# Substitutions in a nanobody against selenoprotein M

The nanobody covered a patch of strands and loops on selenoprotein M from Neoptera. This surface combined hydrophobic side chains with charged ones of both signs.

Target sequence: MAFKNVIFITLLCTYVAAFTNEDIVSARIESCRGCSLNRLPEVKKFIVEDVPAYDRVEVKYISGAPPELILLGTADNELERLPLSQLNREQCNELLQSKGFPKKNKKSEF

Starting nanobody: DVQLVESGGGLVQPGGSLRLSCAASESISNIFKVAWYRQGPGEQRELVAVIFNDGYIVYADSVKGRFTISRDNAKNMVYLLMSNLRPEDTAVYYCNRSPTGPWGQGTQVTVSS

Computed backbone of the complex, before any changes:
């Protein structure tokens, strides 16, 4: 009796929840500035040193927040929220790039 | 820390045009994005248009082809040029960096015969 309902729920999620990279307009990185981020040096290097090289990606520091990547749609609405705490620096960059945000060459300082 | 102040609202006839201005207290080249929102009578605030620091622009479907967002970095201004205005465009218009506020006073646009 319970087993037949599992397949139905899976199919509904597939039809309703999908978005594509074309729906993603911008991204936000949320994180605390200090304590818990200092325990994640690879993620900290990504946020501090790599994120500035991406267009339409911003950092918002929130006290007590774990590091997360938030993908934003055309209405500035949250499409997806992805934890970064278990990723190394390379994986953070690959994740962001897989969502349609190419890493730019370093720009000259103004 | 950046202050954004709206202006340029008024009374206009249907089919008319109006340009709203958003003045920034510091260089807009350092601002990630600036967006226009509006709130009509009894309605929730909705996104109208956004311009990002790289020049990328997004419009709400309801205003595509009629409204134009632009920026002037030399004057620290973001503009919303509204053309072919309709009564349903009547609202208080806000410019802001974030959908969560804080919100300014806004500027009233009224489209009426």
């Amino acid at each position: 009796m319970a087993f037949k309902n599992v397949i139905f729920i899976t199919l509904l999620c597939t039809y309703v929840a999908a978005f594509t990279n074309e729906d993603i307009v911008s991204a936000r990185i949320e994180s605390c500035r200090g304590c818990s981020l200092n325990r994640l040096p690879e993620v900290k290097k990504f946020i501090v040193e790599d994120v500035p090289a991406y267009d339409r990606v911003e950092v918002k520091y929130i006290s007590g927040a774990p590091p997360e990547l938030i993908l934003l749609g055309t209405a500035d609405n949250e499409l997806e929220r992805l934890p970064l705490s278990q990723l190394n620096r390379e994986q953070c960059n690959e994740l962001l790039q897989s969502k349609g945000f190419p890493k730019k060459n370093k720009k000259s300082e103004f | 820390d950046v202050q954004l102040v709206e202006s340029g609202g008024g009374l206009v006839q249907p089919g008319g045009s109006l340009r709203l201005s958003c003045a920034a207290s510091e260089s807009i080249s350092n601002i990630f994005k600036v967006a226009w929102y509006r709130q009509g009578p009894g309605e929730q605030r909705e996104l109208v248009a956004v311009i990002f620091n790289d020049g990328y622009i997004v419009y709400a479907d309801s205003v595509k082809g009629r409204f134009t967002i632009s920026r002037d970095n030399a004057k620290n201004m973001v503009y919303l040029l509204m053309s072919n205005l309709r009564p349903e465009d009547t609202a208080v218009y806000y410019c802001n960096r974030s959908p969560t506020g804080p919100w300014g006073q806004g500027t009233q646009v009224t489209v009426s015969s």

Residues are numbered sequentially along each chain, not by an antibody scheme. All structures and outcomes here came from computation, and none was measured in an assay.

The target's strands contributed V25, S26, V57, E58 and K60 to the site, and its loops D55, R56, T74, A75 and D76. In the binder's CDR1, F32 lay against target R56, V57 and E58, while K33 formed a salt bridge with target D76. In CDR2, F52, D54, Y56 and V58 together covered target V25, S26, D55, R56 and T74. Framework L47 touched target A75, and P99 in CDR3 touched target D76.

Each round made substitutions in the running best, initially the starting nanobody.

## Round 1: Y56F/V58K

Y56F/V58K was predicted to bind about as well as the running best. Both CDR2 positions kept their partners: F56 lay against target V25 and R56, and K58 against target V25 and T74. Lysine's long hydrocarbon stem could plausibly stand in for valine. Neither substitution was kept.

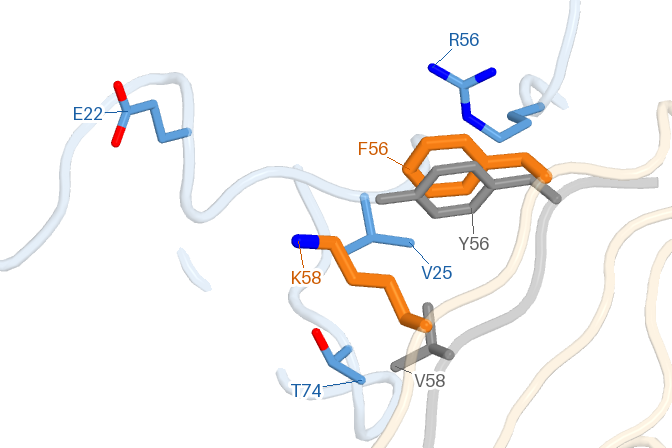
Y56F/V58K near target E22, V25, R56 and T74, with old side chains in gray, new ones in orange and target residues in blue. Each close-up shows one of several predicted models, with close polar atoms joined by dashes; some don't hold up in repeat predictions, and the text doesn't count them.

## Round 2: Y56F

The Y56F form performed on a par with the running best in the prediction. Without its hydroxyl, the ring still met target V25 and R56, suggesting that the hydroxyl added little. The starting design stayed in place.

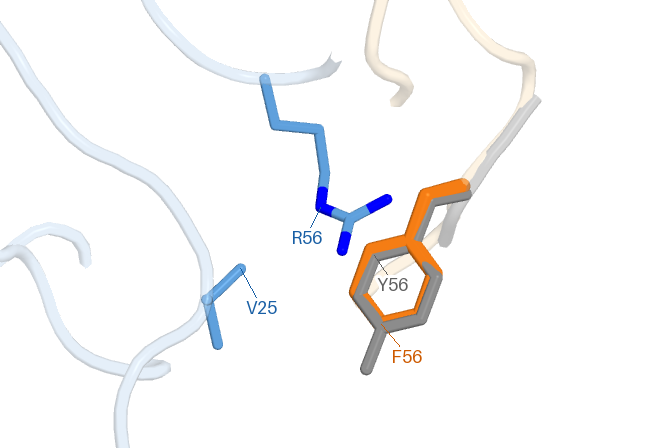
Y56F with target V25 and R56.

## Round 3: F32Y/F52Y

Against the running best, F32Y/F52Y was predicted to lose heavily on binding. Binder F32 and F52 had both touched target R56, with F52 also covering target V25 and S26. With a hydroxyl on each ring, no reliable complex emerged, and the pair was dropped.

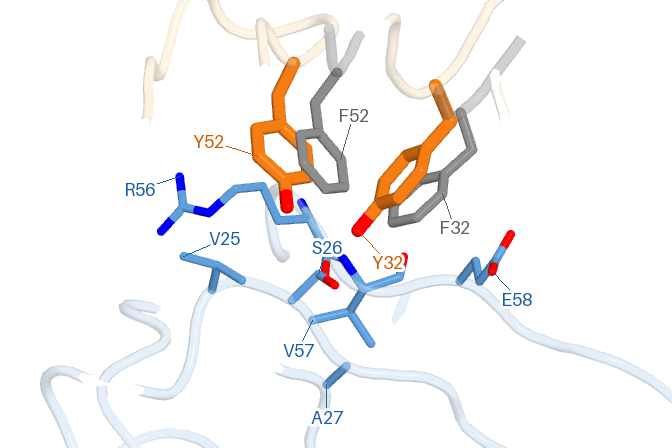
F32Y/F52Y with target V25, S26, A27, R56, V57 and E58.

## Round 4: F32Y

In the model, the F32Y variant engaged the target far less strongly than the running best did. One hydroxyl was enough to leave the pose uncertain. The CDR1 ring's site against target R56, V57 and E58 may have lacked room or a hydrogen-bond partner for it. F32 stayed.

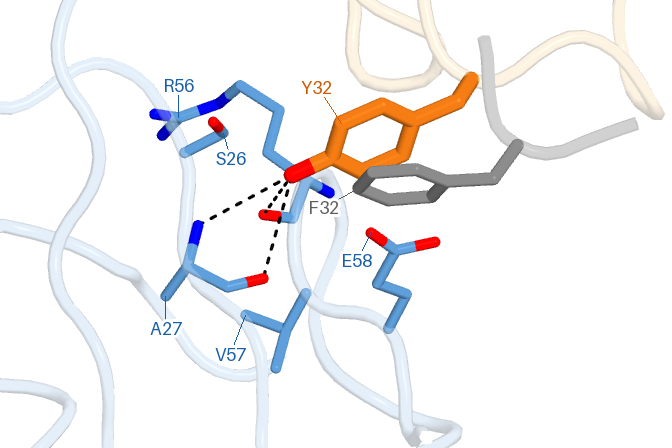
F32Y with target S26, A27, R56, V57 and E58.

## Round 5: F52W/N53Y

There was reason to expect that F52W/N53Y made binding much weaker. Binder N53 had no regular target contact, whereas F52 lay against target V25, S26 and R56. The variant could not be placed reliably and was discarded. Two larger side chains may have crowded CDR2.

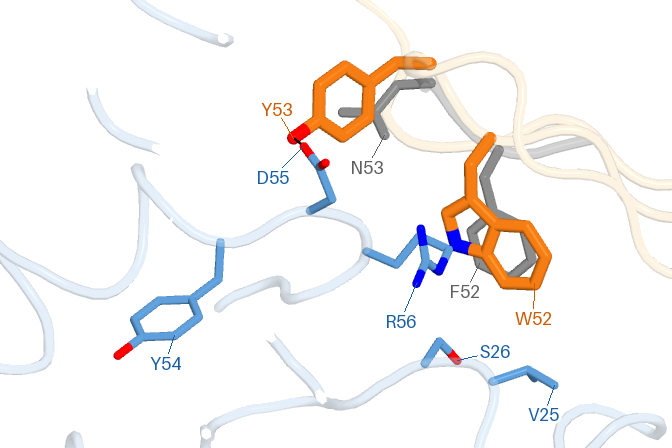
F52W/N53Y with target V25, S26, Y54, D55 and R56.

## Round 6: N53R/V58K

N53R/V58K was predicted to bind more strongly than the running best. Unlike the asparagine, R53 reached the target, hydrogen-bonding to its backbone at D55. Binder K58 kept valine's contact with target V25 but not T74. Arginine's reach offered a plausible explanation, especially as V58K had brought no gain in round 1, but N53R was never tried alone. Both were carried forward.

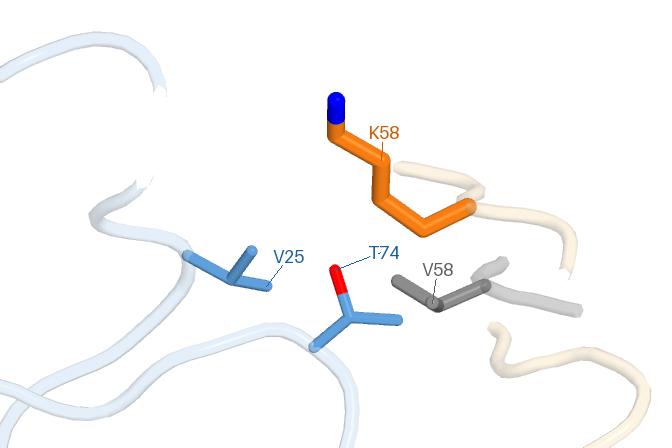
V58K with target V25 and T74.

## Round 7: R53L/Y56E

The R53L/Y56E form performed far worse than the running best in the prediction, with no dependable pose. Leucine's side chain could not hydrogen-bond to the backbone of target D55, and glutamate replaced a ring on target V25 and R56 with a charge. Either could have hurt, and neither was kept.

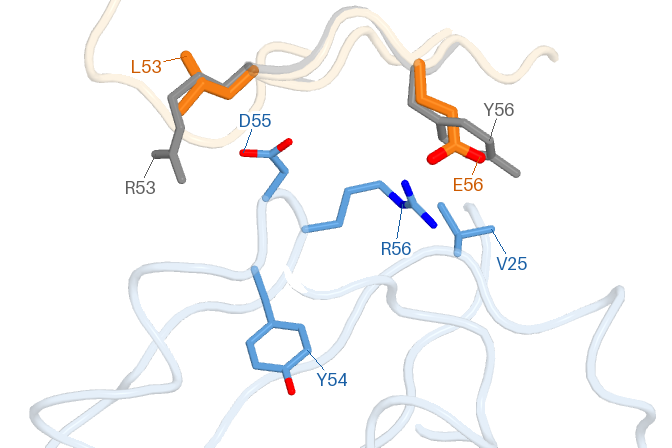
R53L/Y56E laid onto the earlier design's pose, with target V25, Y54, D55 and R56.

## Round 8: F52L/Y56W

Against the running best, F52L/Y56W was expected to lose by a wide margin. Both original CDR2 rings had rested on target V25 and R56. Shrinking one and enlarging the other left no convincing complex, suggesting that shape mattered beyond hydrophobicity. The pair was set aside.

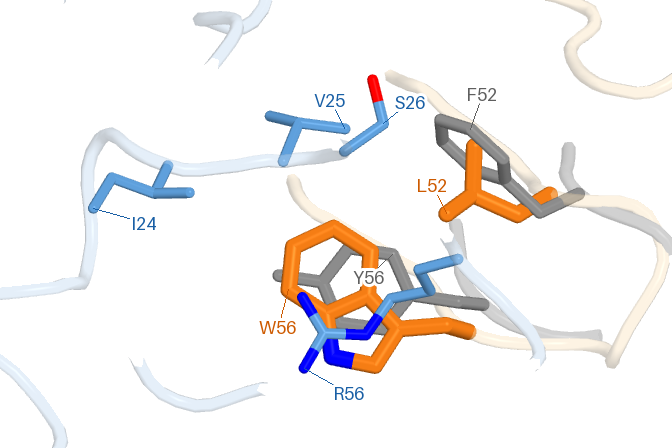
F52L/Y56W with target I24, V25, S26 and R56.

## Round 9: I28V/T100D

The I28V/T100D variant was modelled as engaging the target more strongly than the running best did. Neither position 28 in CDR1 nor 100 in CDR3 touched the target consistently, before or after, and binder R53 lost its hydrogen bond to target D55. The contacts therefore did not explain the gain. Both substitutions joined the running best.

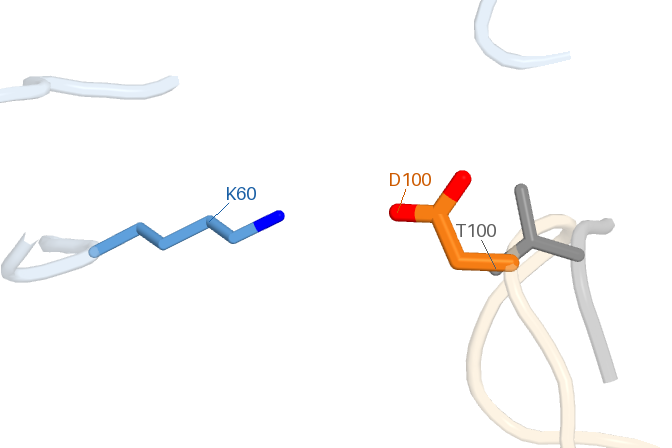
T100D with target K60.

## Round 10: K33R/D54A

There was reason to expect that K33R/D54A weakened binding greatly. Binder K33 had formed a salt bridge with target D76, and binder D54 another with target R56. Alanine removed a like charge beside target D55, but also the means to pair with R56. No pose was reliable enough to show how arginine fared, and both were dropped.

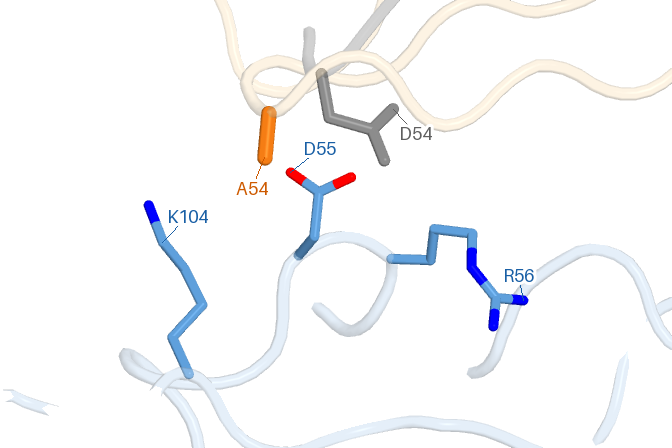
D54A with target D55, R56 and K104.

## Round 11: F32V/Y56I

F32V/Y56I was predicted to be far weaker than the running best. Two rings flanking target R56 became smaller, branched side chains, and the binder no longer had a clear placement. Flat rings can lie along an arginine in a way that valine and isoleucine probably could not. Neither was retained.

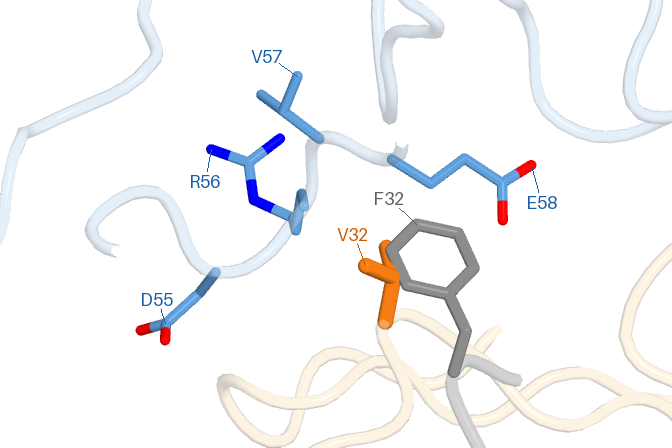
F32V with target D55, R56, V57 and E58.

## Round 12: G101A

The G101A form performed better than the running best in the prediction. Neither glycine nor alanine at this CDR3 position made a lasting target contact. Alanine restricts backbone motion and may have steadied the loop, though the contacts offered no explanation. G101A was carried forward.

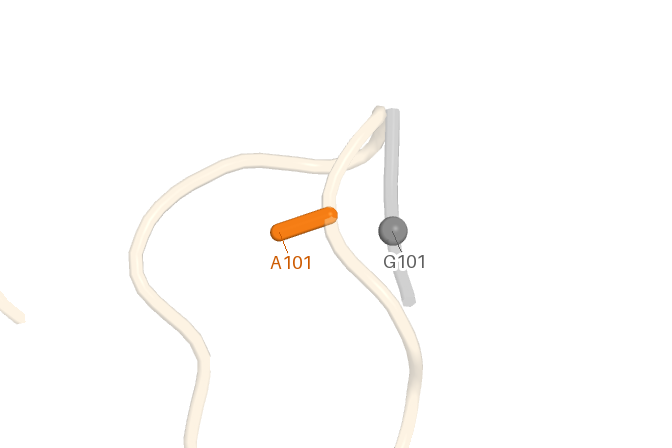
G101A, with no target residue close enough to be drawn.

## Round 13: F32M/Y56F

Against the running best, F32M/Y56F was predicted to lose badly. Binder M32 still touched target R56, V57 and E58, but F56 kept only target V25. Binder K58 shifted from target V25 to T74, R53 regained its hydrogen bond, and D54 packed against target R56.

Since Y56F had been neutral in an earlier design, methionine was the likelier cause: a flexible chain may touch the same residues as a ring yet fit them less well. The pair was dropped.

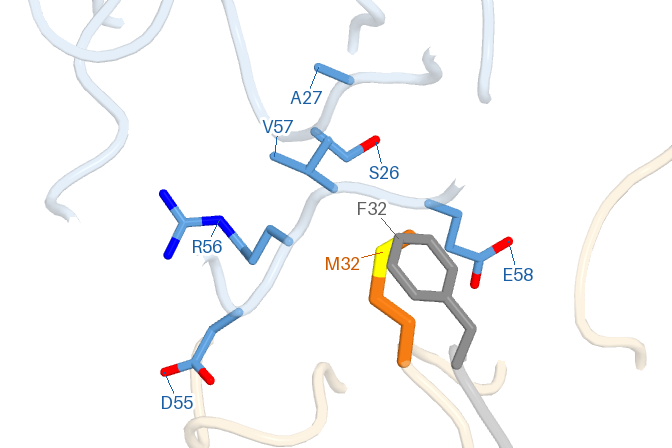
F32M with target S26, A27, D55, R56, V57 and E58.

## Round 14: F52Y/D54Y

In the model, the F52Y/D54Y variant engaged the target much less strongly than the running best did. Binder Y52 retained target V25, S26 and R56. Binder Y54 gave up the salt bridge to target R56, instead touching target Y54 and D55 and hydrogen-bonding to the backbone of target P52. The binder's backbone at 54 to 56 also hydrogen-bonded to target D55.

Meanwhile, binder L47 lost target A75, and binder Y56 lost target V25. The new hydrogen bonds apparently did not repay these losses, and the variant was discarded.

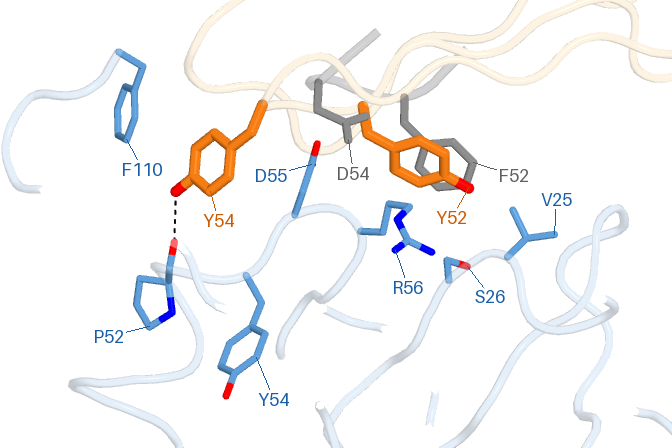
F52Y/D54Y with target V25, S26, P52, Y54, D55, R56 and F110.

## Round 15: K33R/F52L

There was reason to expect that K33R/F52L made binding far weaker. Binder R33 touched target D76 without lysine's salt bridge and hydrogen-bonded to the backbone of target T74. Binder L52 kept target V25 and R56 but lost S26, which binder F32 picked up.

Binder R53 and D54 gained the same contacts as in round 13, while Y56 lost target R56 and K58 lost target V25. Keeping the charge and hydrophobicity thus seemed insufficient to preserve the fit. Neither substitution was kept.

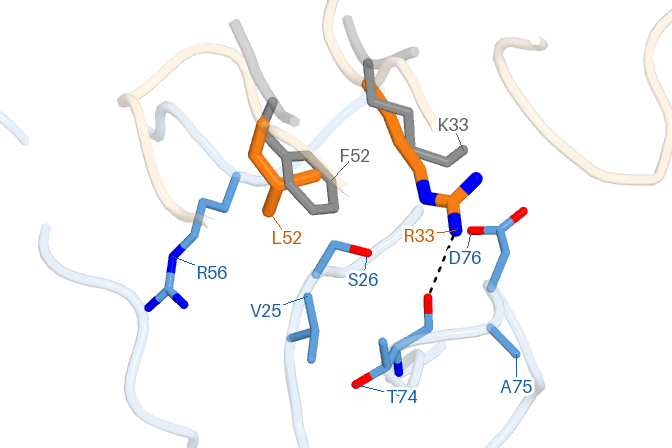
K33R/F52L with target V25, S26, R56, T74, A75 and D76.

## Round 16: F52S/D54E

F52S/D54E was computed to be much weaker than the running best, and its pose was unresolved. Serine removed the ring covering target V25, S26 and R56, while glutamate lengthened the acid paired with target R56. Losing the ring might have sufficed, so glutamate's own effect remained unknown. Both were dropped.

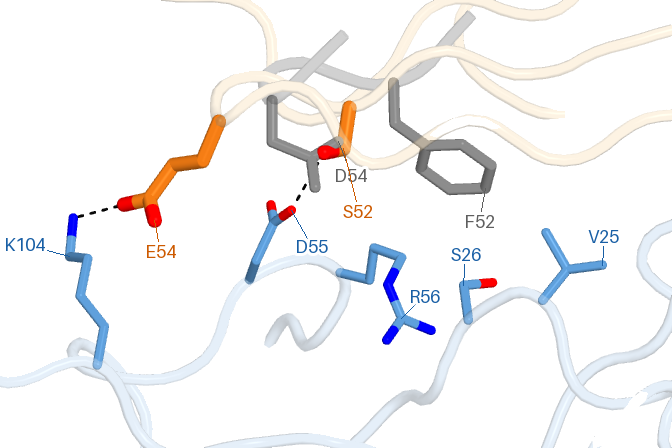
F52S/D54E with target V25, S26, D55, R56 and K104.

## Round 17: F32V/S98P

The F32V/S98P form performed far worse than the running best in the prediction, and no trustworthy pose emerged. Valine again removed the ring against target R56, V57 and E58. Binder S98 had only grazed target D76, but proline may also have distorted CDR3. The running best was unchanged.

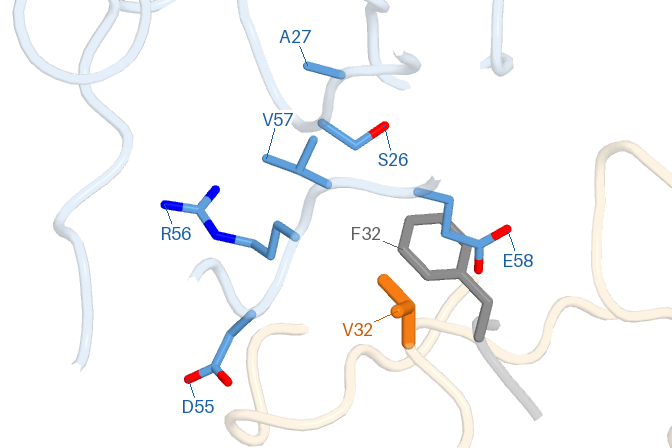
F32V with target S26, A27, D55, R56, V57 and E58.

## Round 18: F52A

Against the running best, F52A was expected to lose heavily. Trimming the ring to a methyl group was enough to leave the binder without a reliable placement. This suggested that covering target V25, S26 and R56 was central to the interface, and F52 stayed.

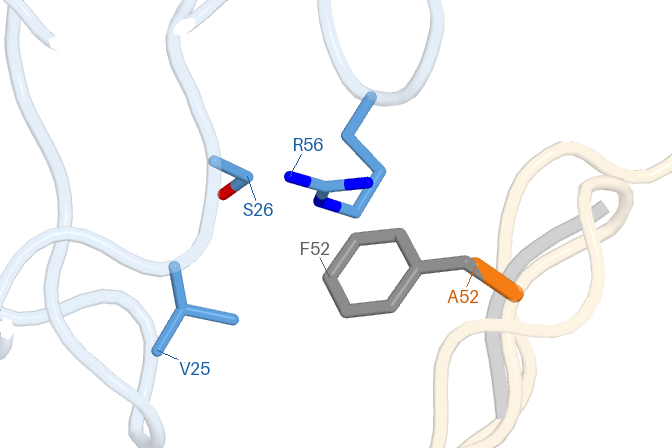
F52A laid onto the earlier design's pose, with target V25, S26 and R56.

## Round 19: V50I/F52G

The V50I/F52G variant was modelled as engaging the target far less strongly than the running best did, again with an uncertain pose. Binder V50 had only brushed target T74, and one extra carbon there was unlikely to replace the whole side chain lost at 52. Neither substitution was kept.

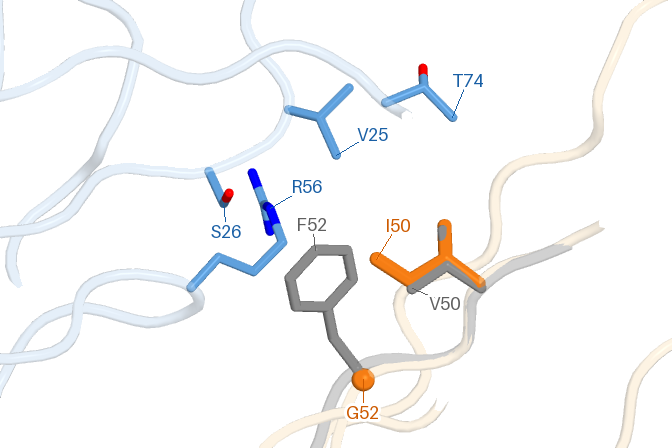
V50I/F52G laid onto the earlier design's pose, with target V25, S26, R56 and T74.

## The best design and what the target wants

The best design came from round 12 and carried I28V, N53R, V58K, T100D and G101A. It was predicted to bind far better than the start, with moderate confidence in its interface.

Final nanobody: DVQLVESGGGLVQPGGSLRLSCAASESVSNIFKVAWYRQGPGEQRELVAVIFRDGYIKYADSVKGRFTISRDNAKNMVYLLMSNLRPEDTAVYYCNRSPDAPWGQGTQVTVSS

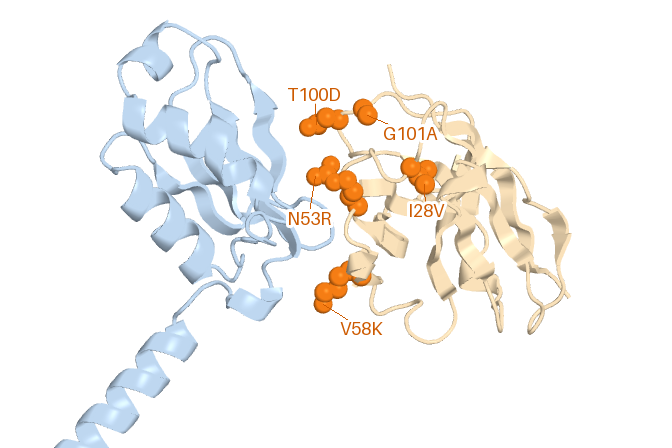
The whole final complex, with the target in pale blue, the binder in pale orange and side chains that differ from the start as orange spheres.

The predictions favored phenylalanine at binder 32, against target R56, V57 and E58, and at binder 52, against target V25, S26 and R56. Every variant altering either fared far worse, although only F32Y and F52A were tried alone. At binder 56, tyrosine and phenylalanine both suited target V25 and R56.

Around these rings, the predictions favored keeping binder K33 paired with target D76 and binder D54 with target R56, though neither was changed in isolation. Binder K58 touched target V25, L47 touched target T74 and A75, and P99 touched target D76.

The predicted gains came at the margins, from N53R/V58K, I28V/T100D and G101A, and of these five positions only 58 made steady target contact in the final model. The predictions thus favored exploring the surrounding loops while avoiding substitutions that shrank or enlarged the two central rings or traded away the salt bridges.